# Interface mutations in a minibinder against a Streptomyces STAS domain-containing protein

Target sequence: MDATSRTDSVPVKVDPDTSTVWLYGQATGARKALVTQHLAALLSEGRDDITVDLTGATGLSNALLDVFAAIACLMEPPRRLIVHAPASLGIAQRLSARLPKPDSPSLALRLTVLER

Starting binder sequence: MIEAIIKLIKRLLKKKKVSENDILKIGILVYIFYSEFKDDPDSKPILKKLIKFVKNFIKKVEKNKDDEKIKKALKKLKKLFEILEAA

The two are predicted to dock like this:
């Protein structure tokens, strides 16, 4: 992974001060390693809720949903992963289907999906 | 992939300083493996062996580190494994 990425300004934006990651355009599994690195850093460095903003995304792979699910499972309530997404991406249902067994109701306390 | 997780852990065991980020990345990689193969009954024994391997790594780091951030990250990893083992 080069430090200055040849496409560094458009597909993914991160603001550590607000604990927010933005994904733009068609977010394929090719971004899995980069998104993992950013979310793990936010999880380790802060104590605030982490926000993933997908409002600028036109699509999202299931591989990235698995990263979001893993981050939510690694959180300790009341800290949450907050996902903002267009309703057209179906994130709430898709992400719920990728969480572990429903007998872990505490995961709902760590994950909030806001669709518009 | 299991090889990527084992390679990362071996690299971390040689480092003088293991970061919280490194530990959390291990957790994320184990989750991705679980999610990719959870419906394959042949993968359940493999997942159990992977978790056992990572638990042994956790024990080695706990013995050699007294950093509160590291301990907190390891606690998160242990909780993740409880969730995955119950599933």
């Amino acid at each position: 992974m080069d430090a200055t990425s040849r496409t560094d300004s458009v597909p993914v934006k991160v603001d550590p001060d607000t604990s927010t990651v933005w994904l733009y355009g068609q977010a394929t599994g090719a971004r899995k390693a980069l998104v993992t690195q950013h979310l793990a850093a936010l999880l380790s460095e802060g104590r605030d809720d982490i926000t993933v903003d997908l409002t600028g995304a036109t699509g999202l792979s299931n591989a990235l949903l698995d990263v979001f699910a893993a981050i939510a499972c690694l959180m300790e309530p009341p800290r949450r992963l907050i996902v903002h997404a267009p309703a057209s991406l179906g994130i709430a249902q898709r992400l719920s289907a990728r969480l572990p067994k429903p007998d872990s109701p505490s995961l709902a306390l760590r994950l909030t999906v806001l669709e518009r | 992939m299991i090889e990527a997780i084992i390679k990362l852990i071996k690299r971390l065991l040689k480092k003088k300083k293991v970061s919280e980020n490194d530990i959390l990345k291990i957790g994320i990689l184990v989750y991705i493996f679980y999610s990719e193969f959870k419906d394959d009954p042949d993968s359940k024994p493999i997942l159990k062996k992977l978790i056992k391997f990572v638990k042994n790594f956790i024990k080695k780091v706990e013995k050699n580190k007294d950093d509160e951030k590291i301990k907190k990250a390891l606690k998160k990893l242990k909780k993740l494994f409880e969730i995955l083992e119950a599933a």

The target is a STAS domain-containing protein from Streptomyces, and the 87-residue binder meets a largely helical site on it through helices 2 and 4. Binder L24, I28, Y31 and L80 cover a mostly nonpolar surface that includes target A40, L43, A70, I71, C73 and L74. Binder I83 and A87 rest against target P100, while binder K25 and S35 hydrogen-bond to target Q37 and D66, respectively.

All structures and binding effects described here are computed and would need experimental confirmation. Each trial is compared with the baseline, the best design up to that point.

## Trial 1: L to Y at position 77

Following this mutation, the complex shows greatly impaired predicted binding. Binder L77, on helix 4, only grazes target L74, and the variant has no reliable binding geometry. So slight a contact does not explain the loss; leucine may instead support the binder's own helix packing.

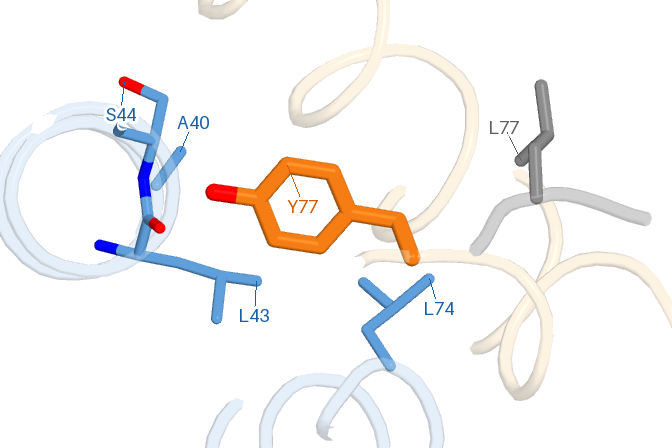
L to Y at position 77, overlaid on the earlier pose, with the old side chain gray, the new one orange and target A40, L43, S44 and L74 blue. Each close-up shows one of several predicted models, with close polar atoms joined by dashes; the discussion ignores those that don't recur across predictions.

## Trial 2: A to S at position 86

In this variant, the binder's modelled hold on the target is essentially unchanged. A marginal contact with target K101 becomes a backbone hydrogen bond, while binder K25 loses its bond to target Q37. The mutation is not kept.

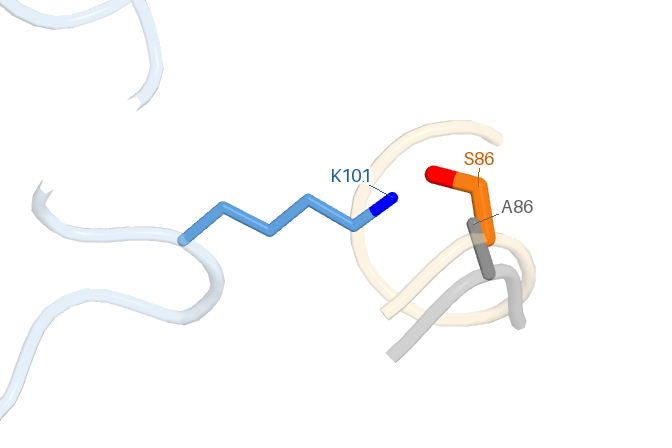
A to S at position 86, beside target K101.

## Trial 3: Y to E at position 31 and I to F at position 83

When these mutations are applied, binding is expected to weaken sharply. In the baseline, binder Y31 lies against target A69, A70, C73 and P100 and hydrogen-bonds to the R98 backbone; binder I83 also meets P100. The variant cannot be placed reliably. A carboxylate probably suits this nonpolar patch poorly, but neither mutation is isolated.

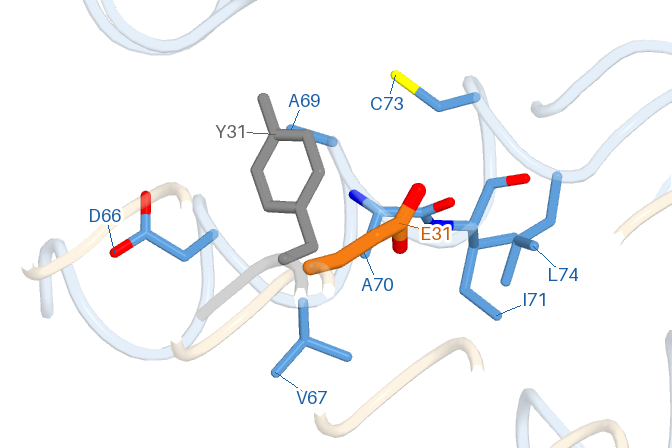
Y to E at position 31, overlaid on the earlier pose near target A69, A70 and C73.

## Trial 4: I to L at position 28

If this mutation were made, predicted binding would be severely compromised. Binder I28 nestles against target T36, A70 and I71, whereas the leucine variant yields no dependable complex. The two residues are equal in size, which suggests that side-chain shape matters here.

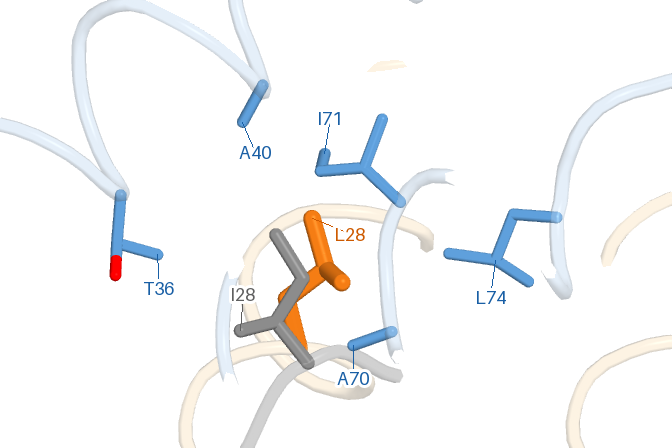
I to L at position 28, with target T36, A70 and I71.

## Trial 5: E to Q at position 20 and I to L at position 28

Following both mutations, computed binding is greatly impaired. Binder E20 lies against target S44 in the baseline, but the variant's contacts are uncertain. Leucine at position 28 is already damaging alone, and neutralizing E20 does not rescue it.

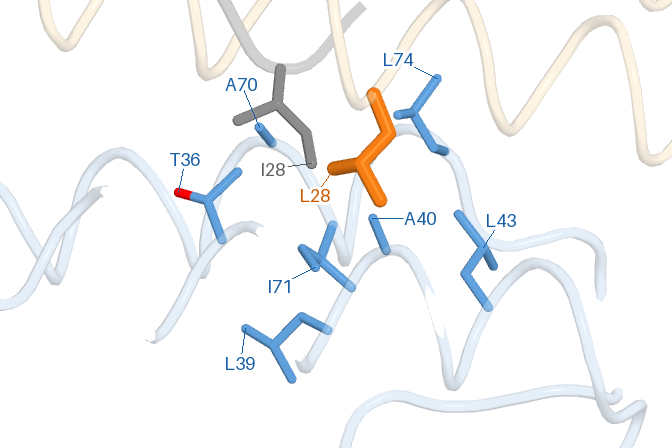
I to L at position 28, with target T36, L39, A70 and I71.

## Trial 6: L to M at position 77

In this variant, the predicted hold is much weaker, and no trustworthy arrangement emerges. Even a flexible, nonpolar side chain cannot replace binder L77. Its faint contact with target L74 again offers little explanation, leaving a structural role plausible but unproven.

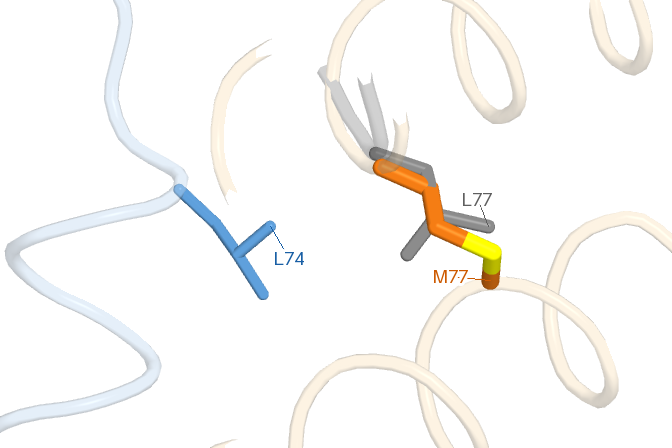
L to M at position 77, beside target L74.

## Trial 7: I to V at position 28 and K to T at position 76

With this pair applied, binding is predicted to weaken greatly, leaving the binder's placement unresolved. Valine keeps the branching of I28 but offers less bulk to target T36, A70 and I71. Binder K76 only brushes target L43 and L74. Poorer filling at position 28 is plausible, although either mutation could be responsible.

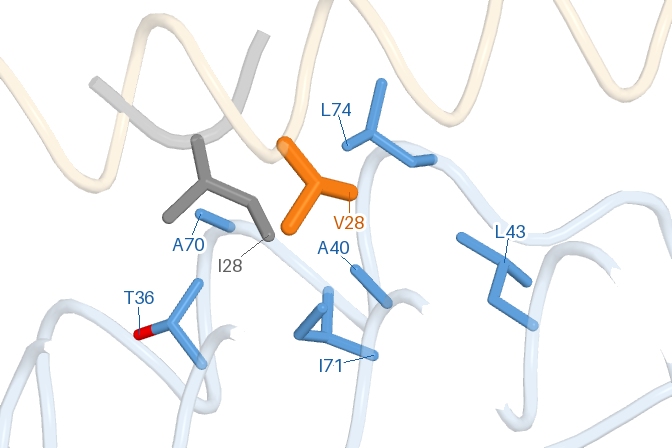
I to V at position 28, with target T36, A70 and I71.

## Trial 8: K to M at position 25

Were this mutation made, binding would be expected to suffer severely. Methionine cannot reproduce the hydrogen bond from binder K25 to target Q37, and no reliable complex results. Trial 2 loses that bond without penalty, however, so the lysine's charge or polarity may matter more than the bond itself.

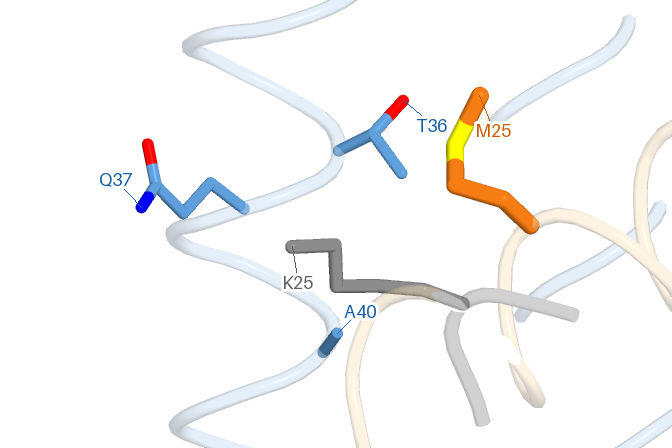
K to M at position 25, with target T36, Q37 and A40.

## Trial 9: L to V at position 80

Following this mutation, modelled binding falls steeply. Binder L80 presses against target C73 and L74, while the variant has no well-defined binding mode. Valine may be too short to reach this patch, and it is also less favorable in a helix.

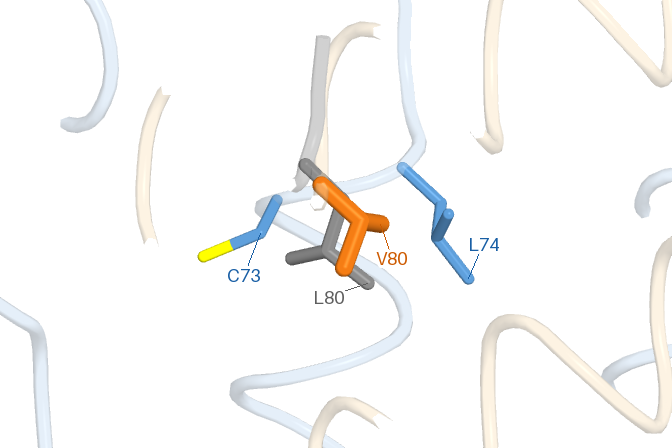
L to V at position 80, overlaid on the earlier pose near target C73 and L74.

## Trial 10: K to M at position 25 and Y to W at position 31

In this variant, the computed hold is far weaker and the geometry uncertain. Tryptophan is bulkier than binder Y31 and lacks its hydroxyl, the likely partner of the target R98 backbone. Since methionine at position 25 causes a large loss alone, the effect of tryptophan remains unknown.

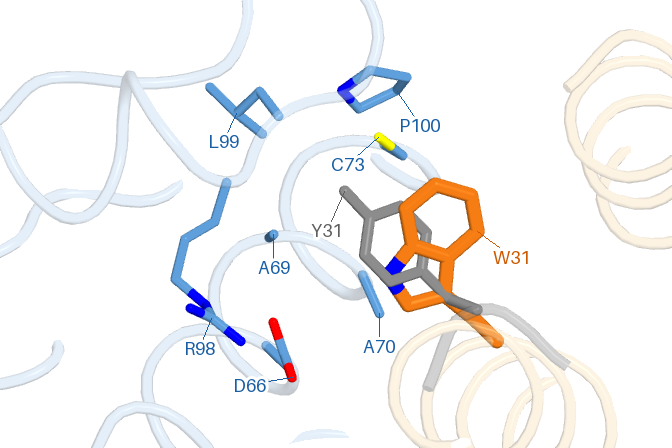
Y to W at position 31, with target A69, A70, C73, R98 and P100.

## Trial 11: I to K at position 28

When this mutation is applied, contact with the target is expected to weaken. The binder adopts a different pose, in which K28 makes no persistent target contact. The largely nonpolar patch at target T36, A70 and I71 probably cannot compensate for burying a charge.

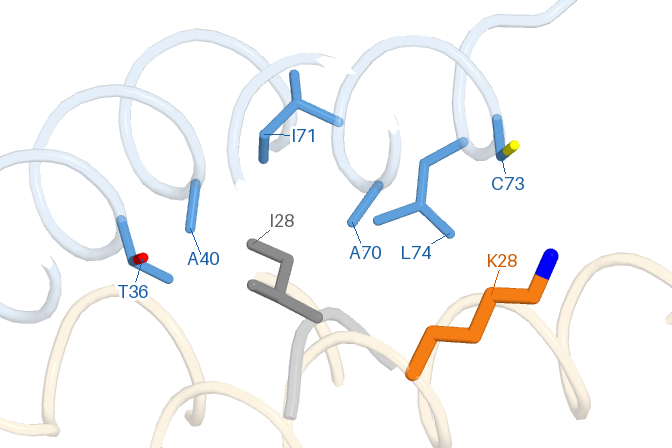
I to K at position 28, with target T36, A70 and I71.

## Trial 12: L to I at position 24

If this mutation were made, predicted binding would be about the same. Isoleucine retains the packing against target A40, L43 and S44. Binder I32 gains contact with target K32, while binder K25 loses its bond to target Q37. Position 24 appears less sensitive to branching than position 28, but the mutation is not kept.

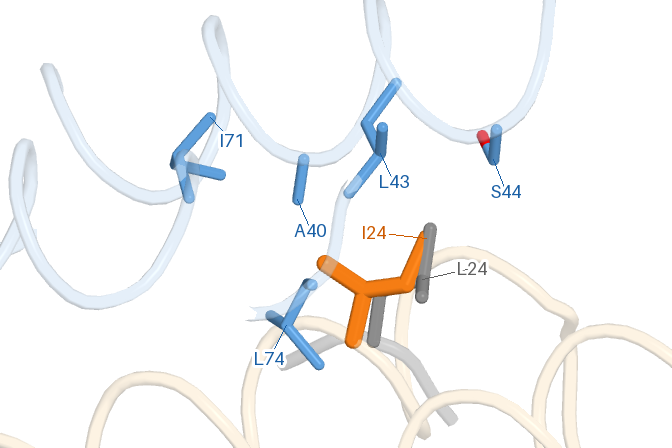
L to I at position 24, with target A40, L43 and S44.

## Trial 13: A to E at position 87

Following this mutation, the complex shows much poorer predicted binding. The binder's terminal A87 sits against target P100, and the variant cannot be positioned with confidence. A larger, charged side chain may be unwelcome beside the nonpolar proline ring.

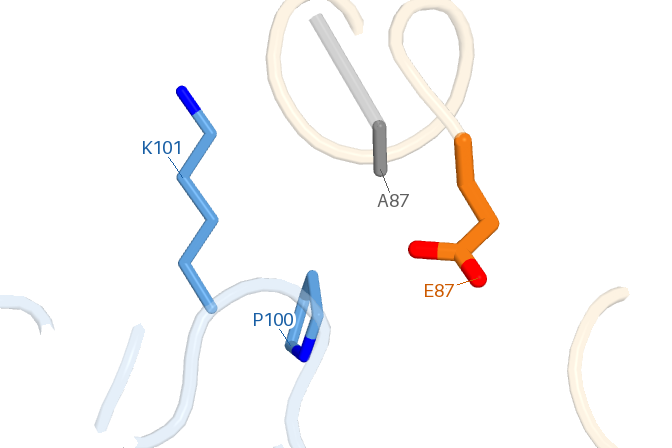
A to E at position 87, with target P100 and K101.

## Trial 14: Y to R at position 31

In this variant, the modelled hold is far weaker, with no credible bound arrangement. This mutation isolates position 31. Flexible, charged arginine probably cannot replace the flat ring that covers target A69, A70, C73 and P100.

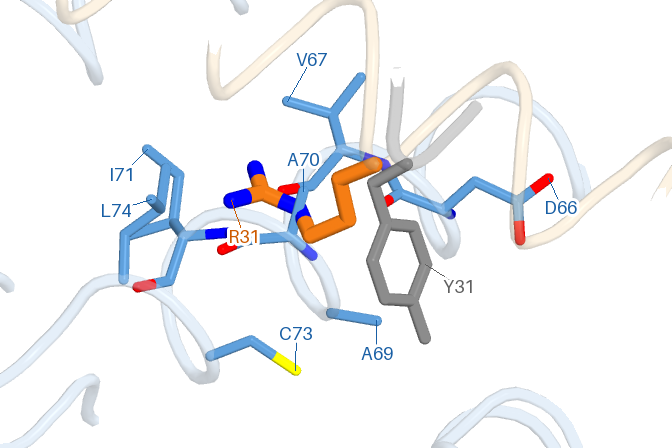
Y to R at position 31, overlaid on the earlier pose near target A69, A70 and C73.

## Trial 15: Y to P at position 34

With this mutation applied, binding is expected to weaken drastically. Binder Y34 only skims target P100, yet the variant has no dependable placement. Proline lacks a backbone amide hydrogen and probably distorts helix 2, which carries much of the interface.

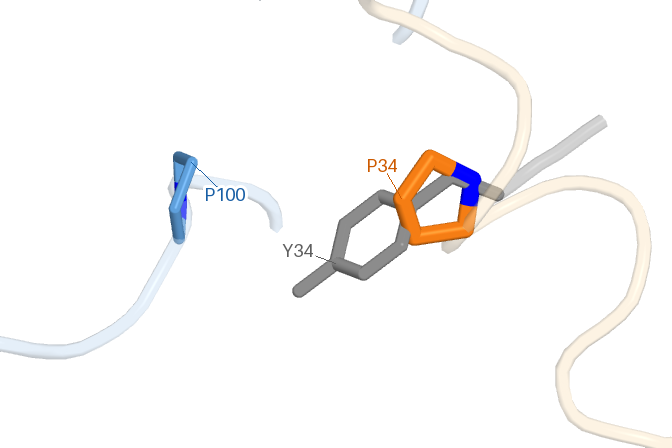
Y to P at position 34, overlaid on the earlier pose near target P100.

## Trial 16: N to T at position 21

If this mutation were made, predicted binding would be greatly improved. Binder N21 makes only glancing contact with target Q37, A40 and A41, whereas T21 packs against both alanines and hydrogen-bonds to target S44. Threonine's methyl and hydroxyl groups appear to suit this mixed surface. The variant replaces the starting design as the baseline.

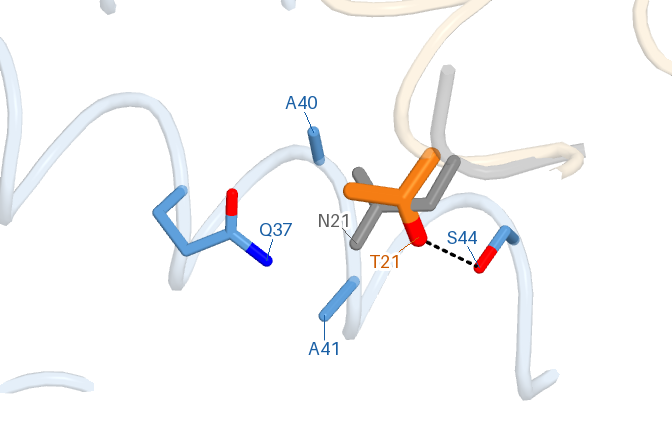
N to T at position 21, with target Q37, A40, A41 and S44.

## Trial 17: L to N at position 24 and S to R at position 35

Following these mutations, computed binding is impaired. Binder N24 still meets target A40 and L43 and hydrogen-bonds to the A40 backbone, but no longer packs against S44. Binder R35 replaces a hydrogen bond to target D66 with a salt bridge, while also lying against the positively charged target R98.

Elsewhere, binder I28 gains contact with target A40, and binder K76 approaches target R79. Charge repulsion or partial burial of a polar amide may outweigh the new bonds, but the mutations' effects cannot be separated. Neither is kept.

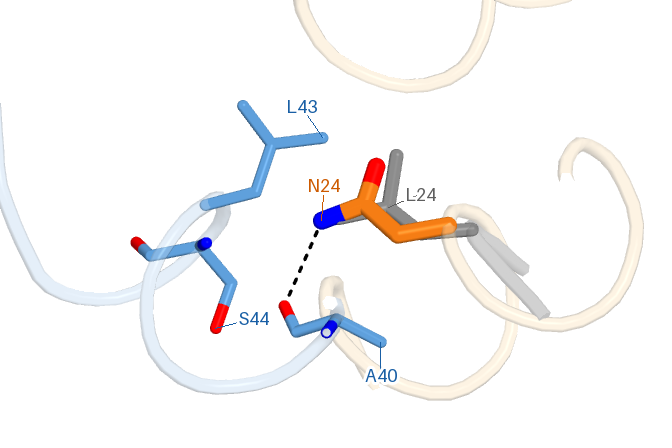
L to N at position 24, with target A40, L43 and S44.

## Trial 18: L to M at position 24 and L to P at position 80

In this variant, the predicted hold is much weaker. Binder M24 retains contact with target A40, L43 and S44, as does binder P80 with target L74, but the surrounding interface shifts. Binder I28 trades target V67 and A70 for A40, and binder Y31 loses target A69. Binder I32 reaches target V67, and binder K76 bonds to the target L43 backbone.

Proline may distort helix 4 and disturb the central packing, although methionine could contribute. The baseline stands.

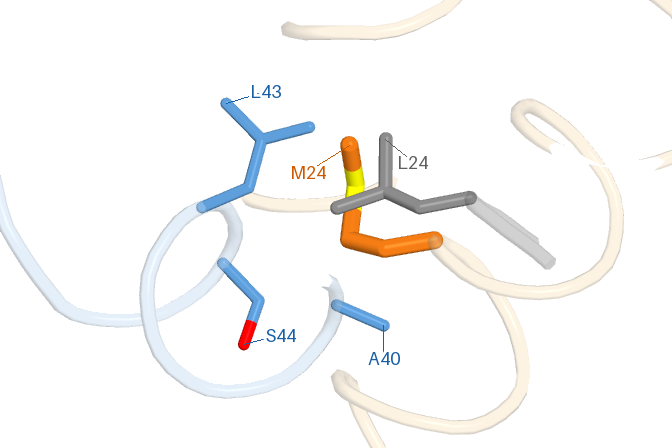
L to M at position 24, with target A40, L43 and S44.

## Trial 19: E to G at position 20 and F to Y at position 37

When these mutations are applied, binding is predicted to strengthen, and both are kept. Binder position 20 only grazes target S44 before and after, and binder position 37 has no stable target contact in either form. Binder K69 gains packing and a salt bridge with target E45. Meanwhile, binder T21 loses its earlier hydrogen bond to S44, and binder K76 nears the like-charged target R79.

Removing a negative charge may ease the approach to E45, but the direct contacts do not explain the gain, and neither mutation can be credited alone.

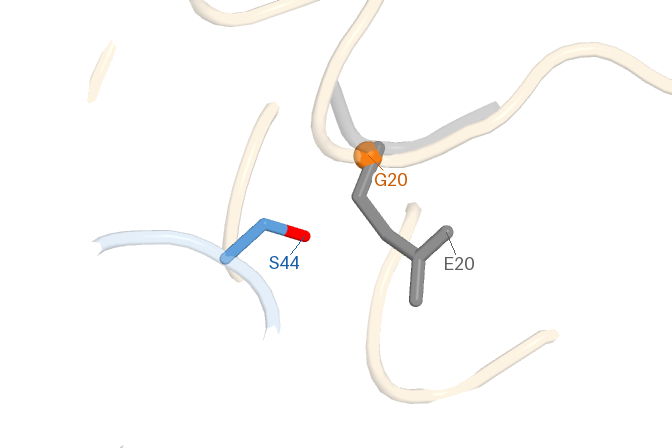
E to G at position 20, beside target S44.

## The resulting design

Final binder sequence: MIEAIIKLIKRLLKKKKVSGTDILKIGILVYIFYSEYKDDPDSKPILKKLIKFVKNFIKKVEKNKDDEKIKKALKKLKKLFEILEAA

The best design carries N to T at position 21, E to G at position 20 and F to Y at position 37. Its predicted binding is far better than that of the start, and its interface is modelled with confidence. Binder T21 lies against target A40 and A41 and has a backbone hydrogen bond to S44. On helix 4, binder K69 and K79 form salt bridges with target E45 and E76, respectively.

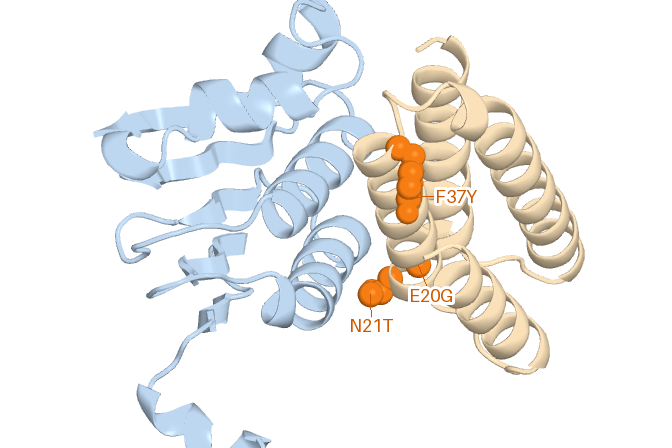
The whole final complex, with the target pale blue, the binder pale orange and the side chains that differ from the start as orange spheres.

## What the target wants from a binder

The predictions favor a closely fitted nonpolar center: isoleucine at binder position 28 against target T36, V67, A70 and I71, tyrosine at 31 spanning target A69 to P100, and leucine at 80 against target L74. Position 24 accepts leucine or isoleucine. At the rim, they favor threonine at 21, the only individually demonstrated gain, and glycine at 20 together with tyrosine at 37. They also favor retaining binder K25, L77 and A87, for reasons the contacts do not fully reveal.

The predictions disfavor charged residues at positions 28 and 31, altered branching at 28, a shorter side chain at 80 and proline within the interface helices. Added hydrogen bonds or salt bridges do not by themselves ensure better predicted binding, so the favored approach is to refine the rim while preserving the central packing.